The binder covers a surface made mostly of strands, together with neighbouring loops and a short helical patch, on an iron-sulfur cluster assembly accessory protein from a Thermoplasmata archaeon. It is a nanobody (VHH) of 123 residues, numbered sequentially along the chain rather than by an antibody scheme. All structures and mutation effects here are computed, not measured.

Target sequence: MVTIEVTPSAREQVLKIMEKQGKPDSALRLYVQGGGCSGLSYGMSFDKLETGDEVAYREDGLTVVVDHASAPLLEGLKVDFLMGLEESGFKIYNPNAKETCSCGKSFSA

Starting design, the first running best: QWQLVESGGGLVQAGGSLRLSCTASGFTLRGFLLGWYRQTAGNEREWVAFISTKGGTLYADSVKGRFTISRDNAKNTVYLQMNSLKPEDTAVYYCAAHDVKISTIGGPAKAYWGQGTPVTVSS

Here is the predicted structure of the unmutated complex.
């Protein structure tokens, strides 16, 4: 069973987008894909829940689903939405990727 | 200096097997999501497989059931076992380490790339 955290900020923003698109009853689908110009990316879409989907989060009107095949790559992620001076967007945090150096995001040889 | 170095490529007959290795020096692979990619001349690089920090895997449909990605964090190495090889598997194979601690949805994860190892599958 896959579990994904969704912050209140992210939940609010997703629900706003779904309402503006006329899809208030949709689920948020998270996925990981390979290919394209940079290799790996995370994405989201608004879909109906389908047979074989795993429900990763369900709170306060938001259902988040993932397909069974990609669930192992999405386990334990946290979804946030950040409004910043320089950029706004949905962020994915992976607590299992904490093996960077002790100085934070910097990686040096 | 850090680098990723692929090995194990070569010439093999259709139906055969190869095992590719990719070893990191200068940094540890343990905290990265690892991938294998391949590229033929004149085409964009194609994703083949991912393995997560926790060992979860995902495969492209074209290789599912034939290829297996694995990792050995103690040896700082990721592997691609390629079985039942077909001529269309002919490509230069690249490994990549993806920094997935923080990512933007819709944006690319930062990647560190190897230089590639050629694989030729003859009919």
């Amino acid at each position: 069973m896959v579990t994904i955290e969704v912050t209140p900020s992210a939940r609010e923003q997703v629900l706003k987008i779904m309402e503006k698109q006329g899809k208030p009853d949709s689920a948020l689908r998270l996925y990981v894909q390979g290919g394209g110009c940079s290799g790996l990316s995370y994405g989201m879409s608004f879909d109906k829940l389908e047979t074989g989907d795993e429900v990763a989060y369900r709170e306060d009107g938001l259902t988040v689903v993932v397909d069974h095949a990609s669930a192992p790559l999405l386990e334990g992620l946290k979804v946030d939405f950040l409004m910043g001076l320089e950029e706004s967007g949905f962020k994915i945090y992976n607590p299992n990727a904490k093996e960077t150096c002790s100085c934070g995001k910097s990686f040096s040889a | 200096q850090w680098q990723l170095v692929e090995s194990g490529g070569g010439l093999v007959q259709a139906g055969g097997s190869l095992r590719l290795s990719c070893t990191a020096s200068g940094f540890t692979l343990r905290g990265f999501l690892l991938g294998w990619y391949r590229q033929t001349a004149g085409n964009e690089r194609e994703w083949v497989a991912f393995i997560s920090t926790k060992g979860g895997t995902l495969y492209a449909d074209s290789v599912k059931g034939r290829f297996t990605i694995s990792r050995d964090n103690a040896k700082n190495t990721v592997y691609l076992q390629m079985n039942s090889l077909k001529p269309e598997d002919t490509a230069v194979y690249y490994c990549a380490a993806h920094d997935v601690k923080i990512s933007t949805i819709g944006g690319p994860a930062k990647a560190y790339w190897g230089q590639g190892t050629p694989v030729t599958v003859s009919s």

Is Ala109Met worth making in the binder?

Prediction: Probably not; binding is expected to fall sharply. Ala109, in CDR3, rests against target Leu40 and shares a backbone hydrogen bond with it. With methionine, the binder cannot be placed reliably on the target. Where the backbones run this close, a long side chain may not fit.

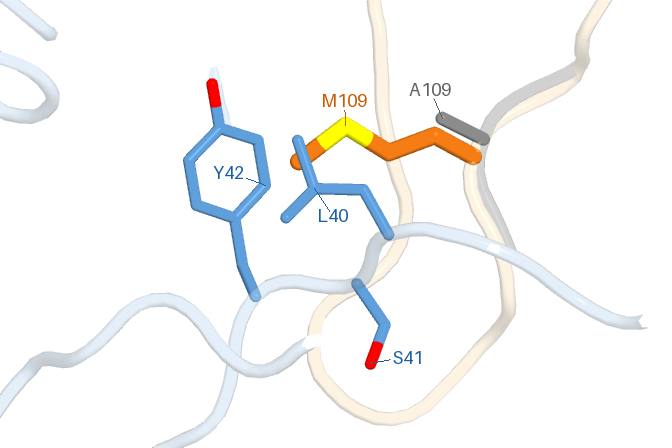
Ala109Met, with the old side chain in gray, the new one in orange, and target Leu40, Ser41 and Tyr42 in blue. These views use one predicted model apiece and draw its polar contacts as dashes; only those that persist from model to model count as bonds in the text.

Does the Gly31Met candidate retain, exceed or fall short of the binding of the running best?

Prediction: It falls short. Gly31, in CDR1, only grazes target Ala97, and the methionine candidate has no dependable bound arrangement. So faint a contact explains little, though the loop may need glycine's small size or flexibility.

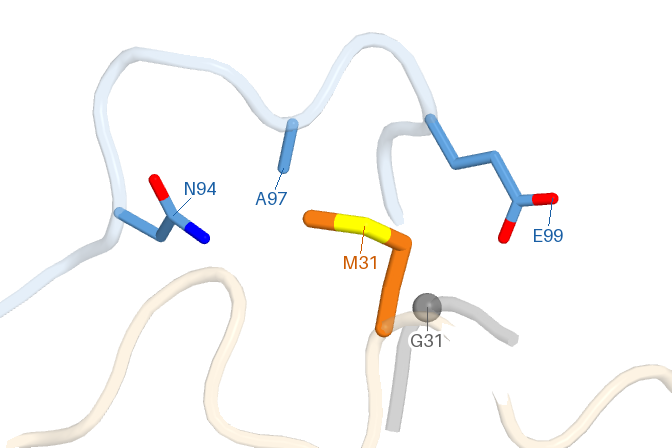
Gly31Met with target Asn94, Ala97 and Glu99.

How does Ile105Glu stack up against the running best on binding?

Prediction: Far behind it. Ile105, in CDR3, nestles among target Tyr42, Gly43, Met44, Phe90 and Ile92, and its backbone hydrogen-bonds to that of Phe90. Glutamate yields no trustworthy complex, probably because burying a charge in this largely nonpolar patch is costly.

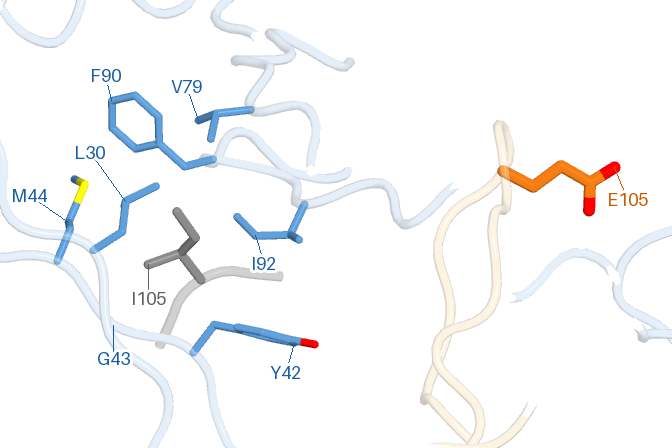
Ile105Glu laid onto the earlier design's pose, among target Tyr42, Met44, Phe90 and Ile92.

Does Ile102Gly make the binder less effective at binding the target?

Prediction: Yes, much less effective. Ile102, in CDR3, lies against target Tyr93, and with glycine the binder's placement becomes uncertain. Removing the side chain takes away a nonpolar partner for the ring and may also loosen a stretch that pairs with the target's backbone.

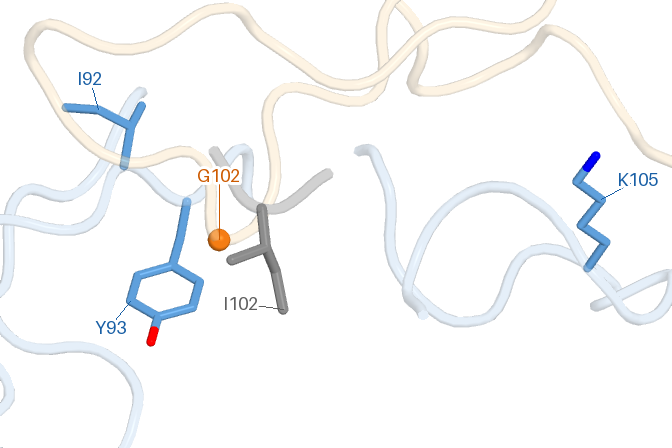
Ile102Gly with target Ile92, Tyr93 and Lys105.

Put plainly, does Leu58Ala help or harm binding?

Prediction: It harms binding badly. Leu58, in CDR2, covers Ala69, Ser70 and Leu73 on the target's helical patch. No clear binding mode emerges with alanine, whose methyl group is probably too short to span that surface.

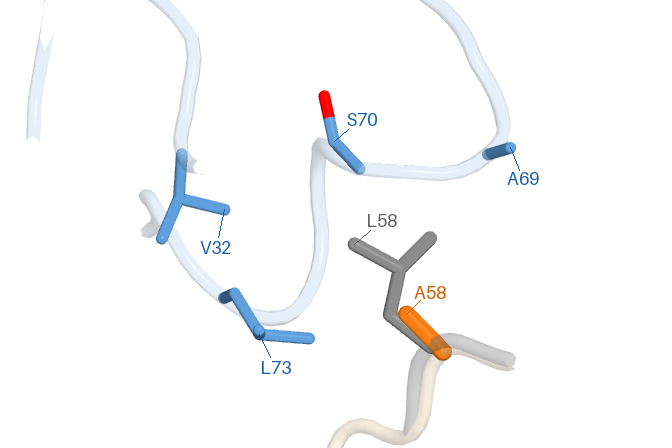
Leu58Ala laid onto the earlier design's pose, near target Ala69, Ser70 and Leu73.

Does the Ser103Thr candidate still hold onto the target as well as before?

Prediction: Yes, and even better. Like serine, threonine at this CDR3 position touches target Tyr42 and forms a backbone hydrogen bond with target Ile92. Binder Val100 now meets Tyr42 as well. Threonine branches close to the backbone and favors an extended chain, so it may steady the pairing with the target's strand. Ser103Thr is carried forward.

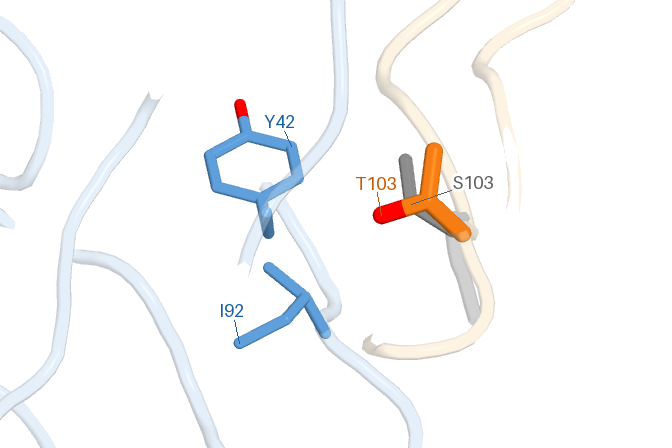
Ser103Thr with target Tyr42 and Ile92.

Is it worth adding Gly55Asn?

Prediction: Not for binding; little change is expected. Neither residue keeps a consistent contact with the target from this CDR2 position. Nearby, binder Thr53 loses touch with target Ala97 at no evident cost. The running best keeps Gly55.

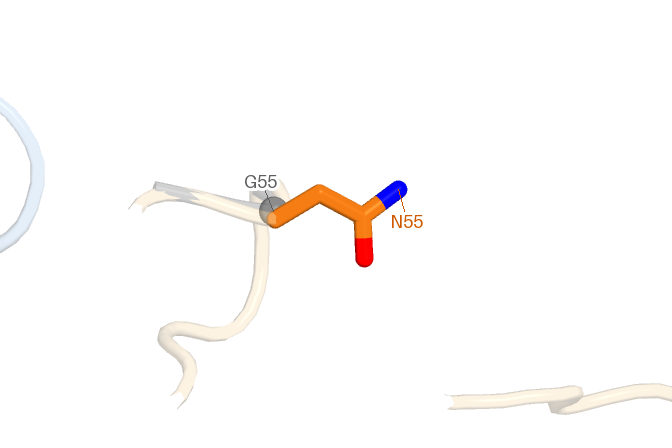
Gly55Asn, with no target residue close enough to be drawn.

Does Lys101Phe retain the running best's binding, exceed it or fall short?

Prediction: It retains it. Lys101, in CDR3, makes a backbone hydrogen bond with target Asn94. Phenylalanine keeps that bond and also leans on target Ala97, Lys98 and Glu99. This largely charged loop may offer an aromatic ring little reward, so added contact need not improve a design. Lys101 stays.

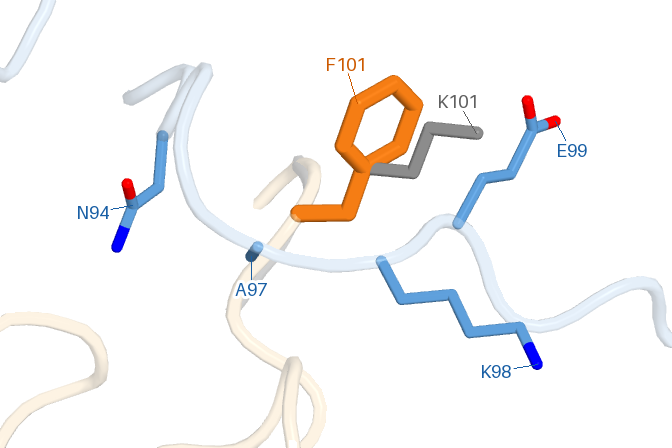
Lys101Phe with target Asn94, Ala97, Lys98 and Glu99.

How does the Thr53Leu candidate compare with the running best on binding?

Prediction: It comes out ahead. At this CDR2 position, threonine and leucine both sit against target Asn96 and Ala97. The larger, nonpolar leucine may cover them more snugly, although the unchanged partners leave the cause open. Thr53Leu joins Ser103Thr in the running best.

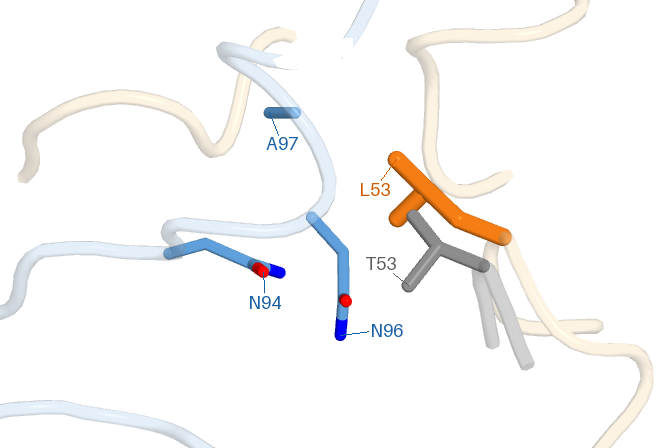
Thr53Leu with target Asn94, Asn96 and Ala97.

Does Ile105Glu, made in this updated running best, render the binder less effective?

Prediction: Yes, far less effective. Here Ile105 contacts target Gly43, Met44, Phe90 and Ile92 and keeps its backbone bond to Phe90. Glutamate again leaves the complex poorly defined. The gains elsewhere apparently cannot offset a charge in this hydrophobic site.

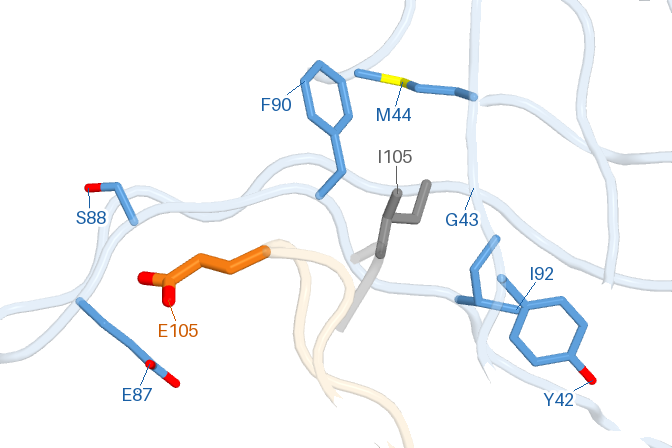
Ile105Glu laid onto the earlier design's pose, with target Gly43, Met44, Phe90 and Ile92.

Does Ser52Trp help or harm the binder's binding?

Prediction: It harms it severely. Ser52, in CDR2, sits against target Leu73, and the tryptophan candidate finds no convincing position on the target. Although Leu73 is hydrophobic, binder Phe50 and Leu58 also lie against it, which probably leaves too little room for an indole ring.

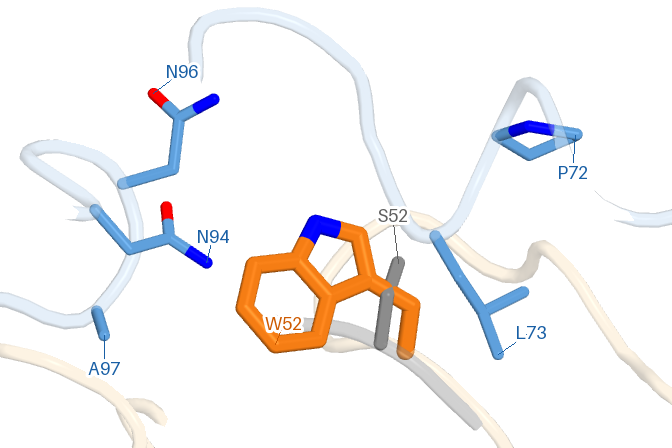
Ser52Trp with target Pro72, Leu73, Asn94 and Asn96.

With Gly106Ala, does the binder hold on as well as before?

Prediction: No, it holds on less well. The backbone hydrogen bond from this CDR3 position to target Tyr42 survives. Binder Ile105 gains contact with Tyr42, while binder Leu53 loses contact with target Asn96. That exchange does not clearly explain the decline; the loop may prefer a backbone shape that comes more easily to glycine. Gly106 stays.

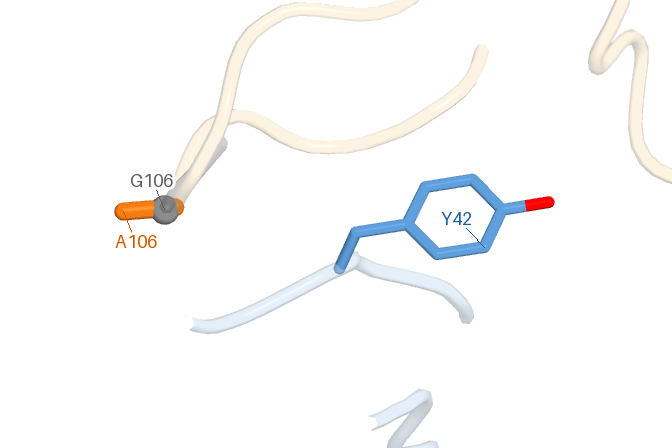
Gly106Ala with target Tyr42.

Is the Gly107Val mutation worth making?

Prediction: Probably, yes; a gain in binding is expected. Gly107, in CDR3, brushes target Leu40 and Ser41, and valine brushes only Ser41. Elsewhere, binder Ile105 gains contact with target Tyr42, but that also happened with Gly106Ala and is unlikely to be the whole explanation. Valine may instead stiffen the loop in a useful shape. Gly107Val is carried forward.

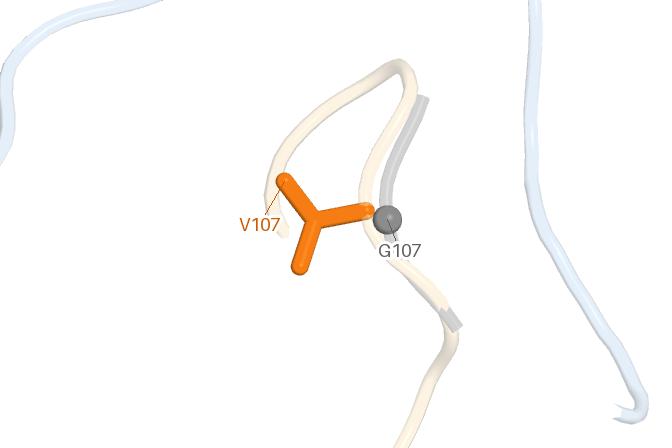
Gly107Val, with no target residue near enough to be shown.

Does the Val107Ile candidate match, exceed or fall short of the running best's binding?

Prediction: It roughly matches it. Isoleucine, like valine, makes only glancing contact with target Ser41. Both branch next to the backbone and could restrain CDR3 similarly, while the extra carbon finds no new partner. Val107 stays.

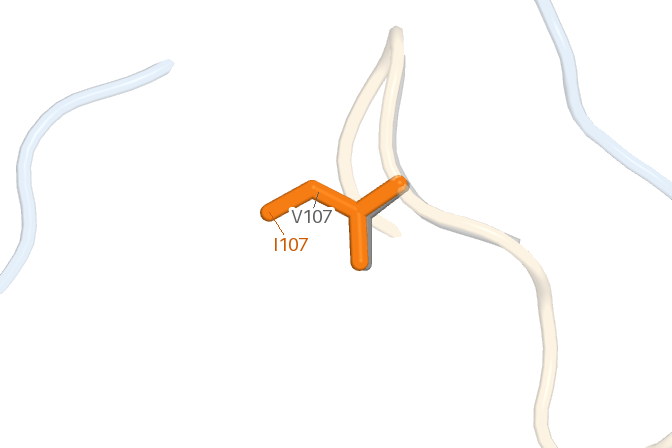
Val107Ile, with no target residue within drawing range.

Where does Leu33Asp stand against the running best on binding?

Prediction: Behind it. Leu33, in CDR1, presses against target Leu40, whereas aspartate only skims target Leu40 and Tyr42. Binder Phe50 and His98 pick up contacts with target Val32 and Gly39 respectively, but binder Leu58 parts from target Ser70 and binder Val100 from Tyr42. A short, charged side chain is probably a poor partner for the nonpolar Leu40.

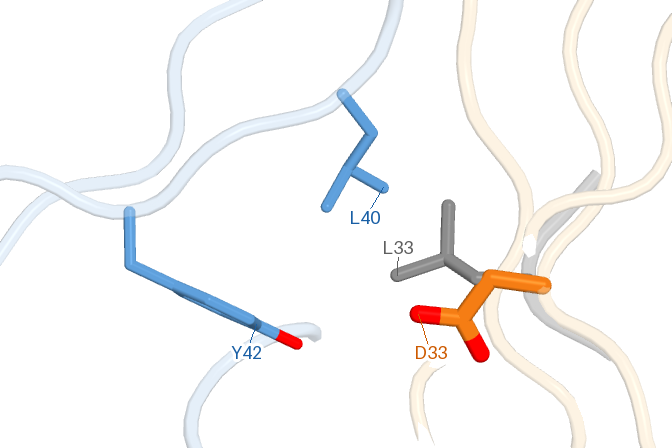
Leu33Asp with target Leu40 and Tyr42.

Does Thr103Tyr leave the binder less effective at binding the target?

Prediction: Yes, by a wide margin. Tyrosine keeps threonine's contact with target Tyr42 and its backbone bond to target Ile92, and it adds contact with target Ser41 and a hydrogen bond to the Tyr42 backbone. Target Gly39 also gains a hydrogen bond from binder Tyr37 and a contact from binder His98. However, the backbone bonds from binder Gly106 to target Tyr42 and from binder Ala109 to target Leu40 disappear, as does binder Arg45's contact with target Gly36. The bulky ring seems to pry CDR3 off the strand, at a cost the new contacts cannot repay.

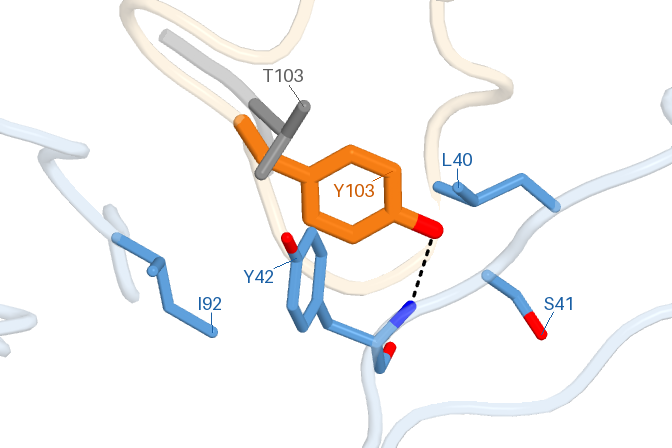
Thr103Tyr with target Leu40, Ser41, Tyr42 and Ile92.

In plain terms, does Lys101Gln help or harm binding?

Prediction: Neither, really. Glutamine preserves both the backbone bond to target Asn94 and the contact with target Ala97 that lysine makes in the running best. Taken with the phenylalanine candidate, this suggests that the position works mainly through its backbone and needs no positive charge. The mutation is not kept.

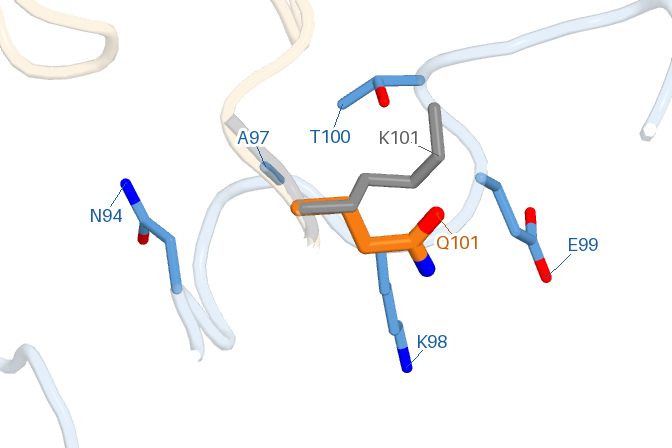
Lys101Gln with target Asn94, Ala97, Lys98 and Glu99.

Does the Ile105Trp candidate grip the target as well as the running best does?

Prediction: No, it holds on far less well. Tryptophan keeps the backbone bond to target Phe90 and the contacts with target Gly43 and Met44, but it loses isoleucine's packing against target Tyr42, Phe90 and Ile92. Binder Phe50 gains contact with target Val32, and binder Thr103 gains a hydrogen bond to the Ile92 backbone, without making up the difference. The site appears to need a particular shape as well as nonpolar character.

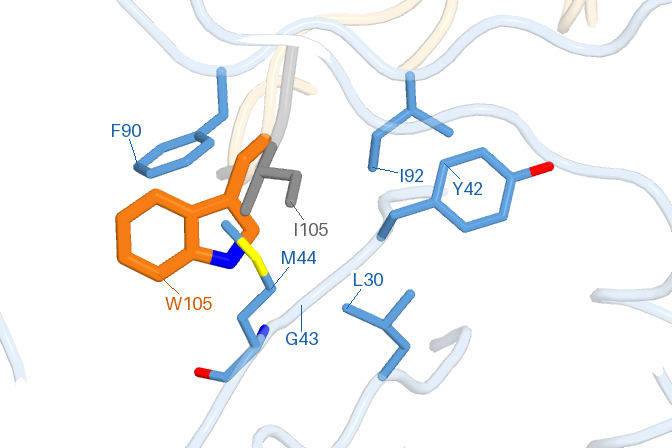
Ile105Trp among target Tyr42, Gly43, Met44, Phe90 and Ile92.

The best design overall carries Thr53Leu, Ser103Thr and Gly107Val. It is predicted to bind far better than the starting design, and its interface is modelled with confidence.

Final sequence: QWQLVESGGGLVQAGGSLRLSCTASGFTLRGFLLGWYRQTAGNEREWVAFISLKGGTLYADSVKGRFTISRDNAKNTVYLQMNSLKPEDTAVYYCAAHDVKITTIGVPAKAYWGQGTPVTVSS

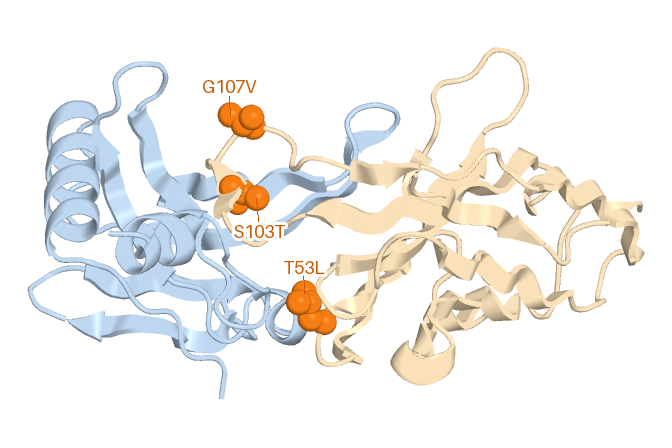
The whole final complex, with the target in pale blue, the binder in pale orange and the side chains that differ from the start as orange spheres.

Against this target, the predictions favor a CDR3 that lies closely along the target's backbone, with hydrogen bonds from binder positions 101, 103, 105, 106 and 109 to target Asn94, Ile92, Phe90, Tyr42 and Leu40 respectively. Nonpolar side chains complete the fit: binder Ile105 in the patch around target Phe90, Ile102 on target Tyr93, Leu33 on target Leu40, and Leu58 on the helical patch. The binder also fares better with threonine at 103, leucine at 53, and valine or isoleucine at 107. Positions 55 and 101 tolerate the mutations tried but gain nothing from them.

The predictions favor keeping binder Gly31, Ser52, Gly106 and Ala109 small. They weigh against negative charge at 33 or 105, against trimming the side chains at 58 or 102, and against large aromatic rings at 103 or 105, even when those rings bring new contacts.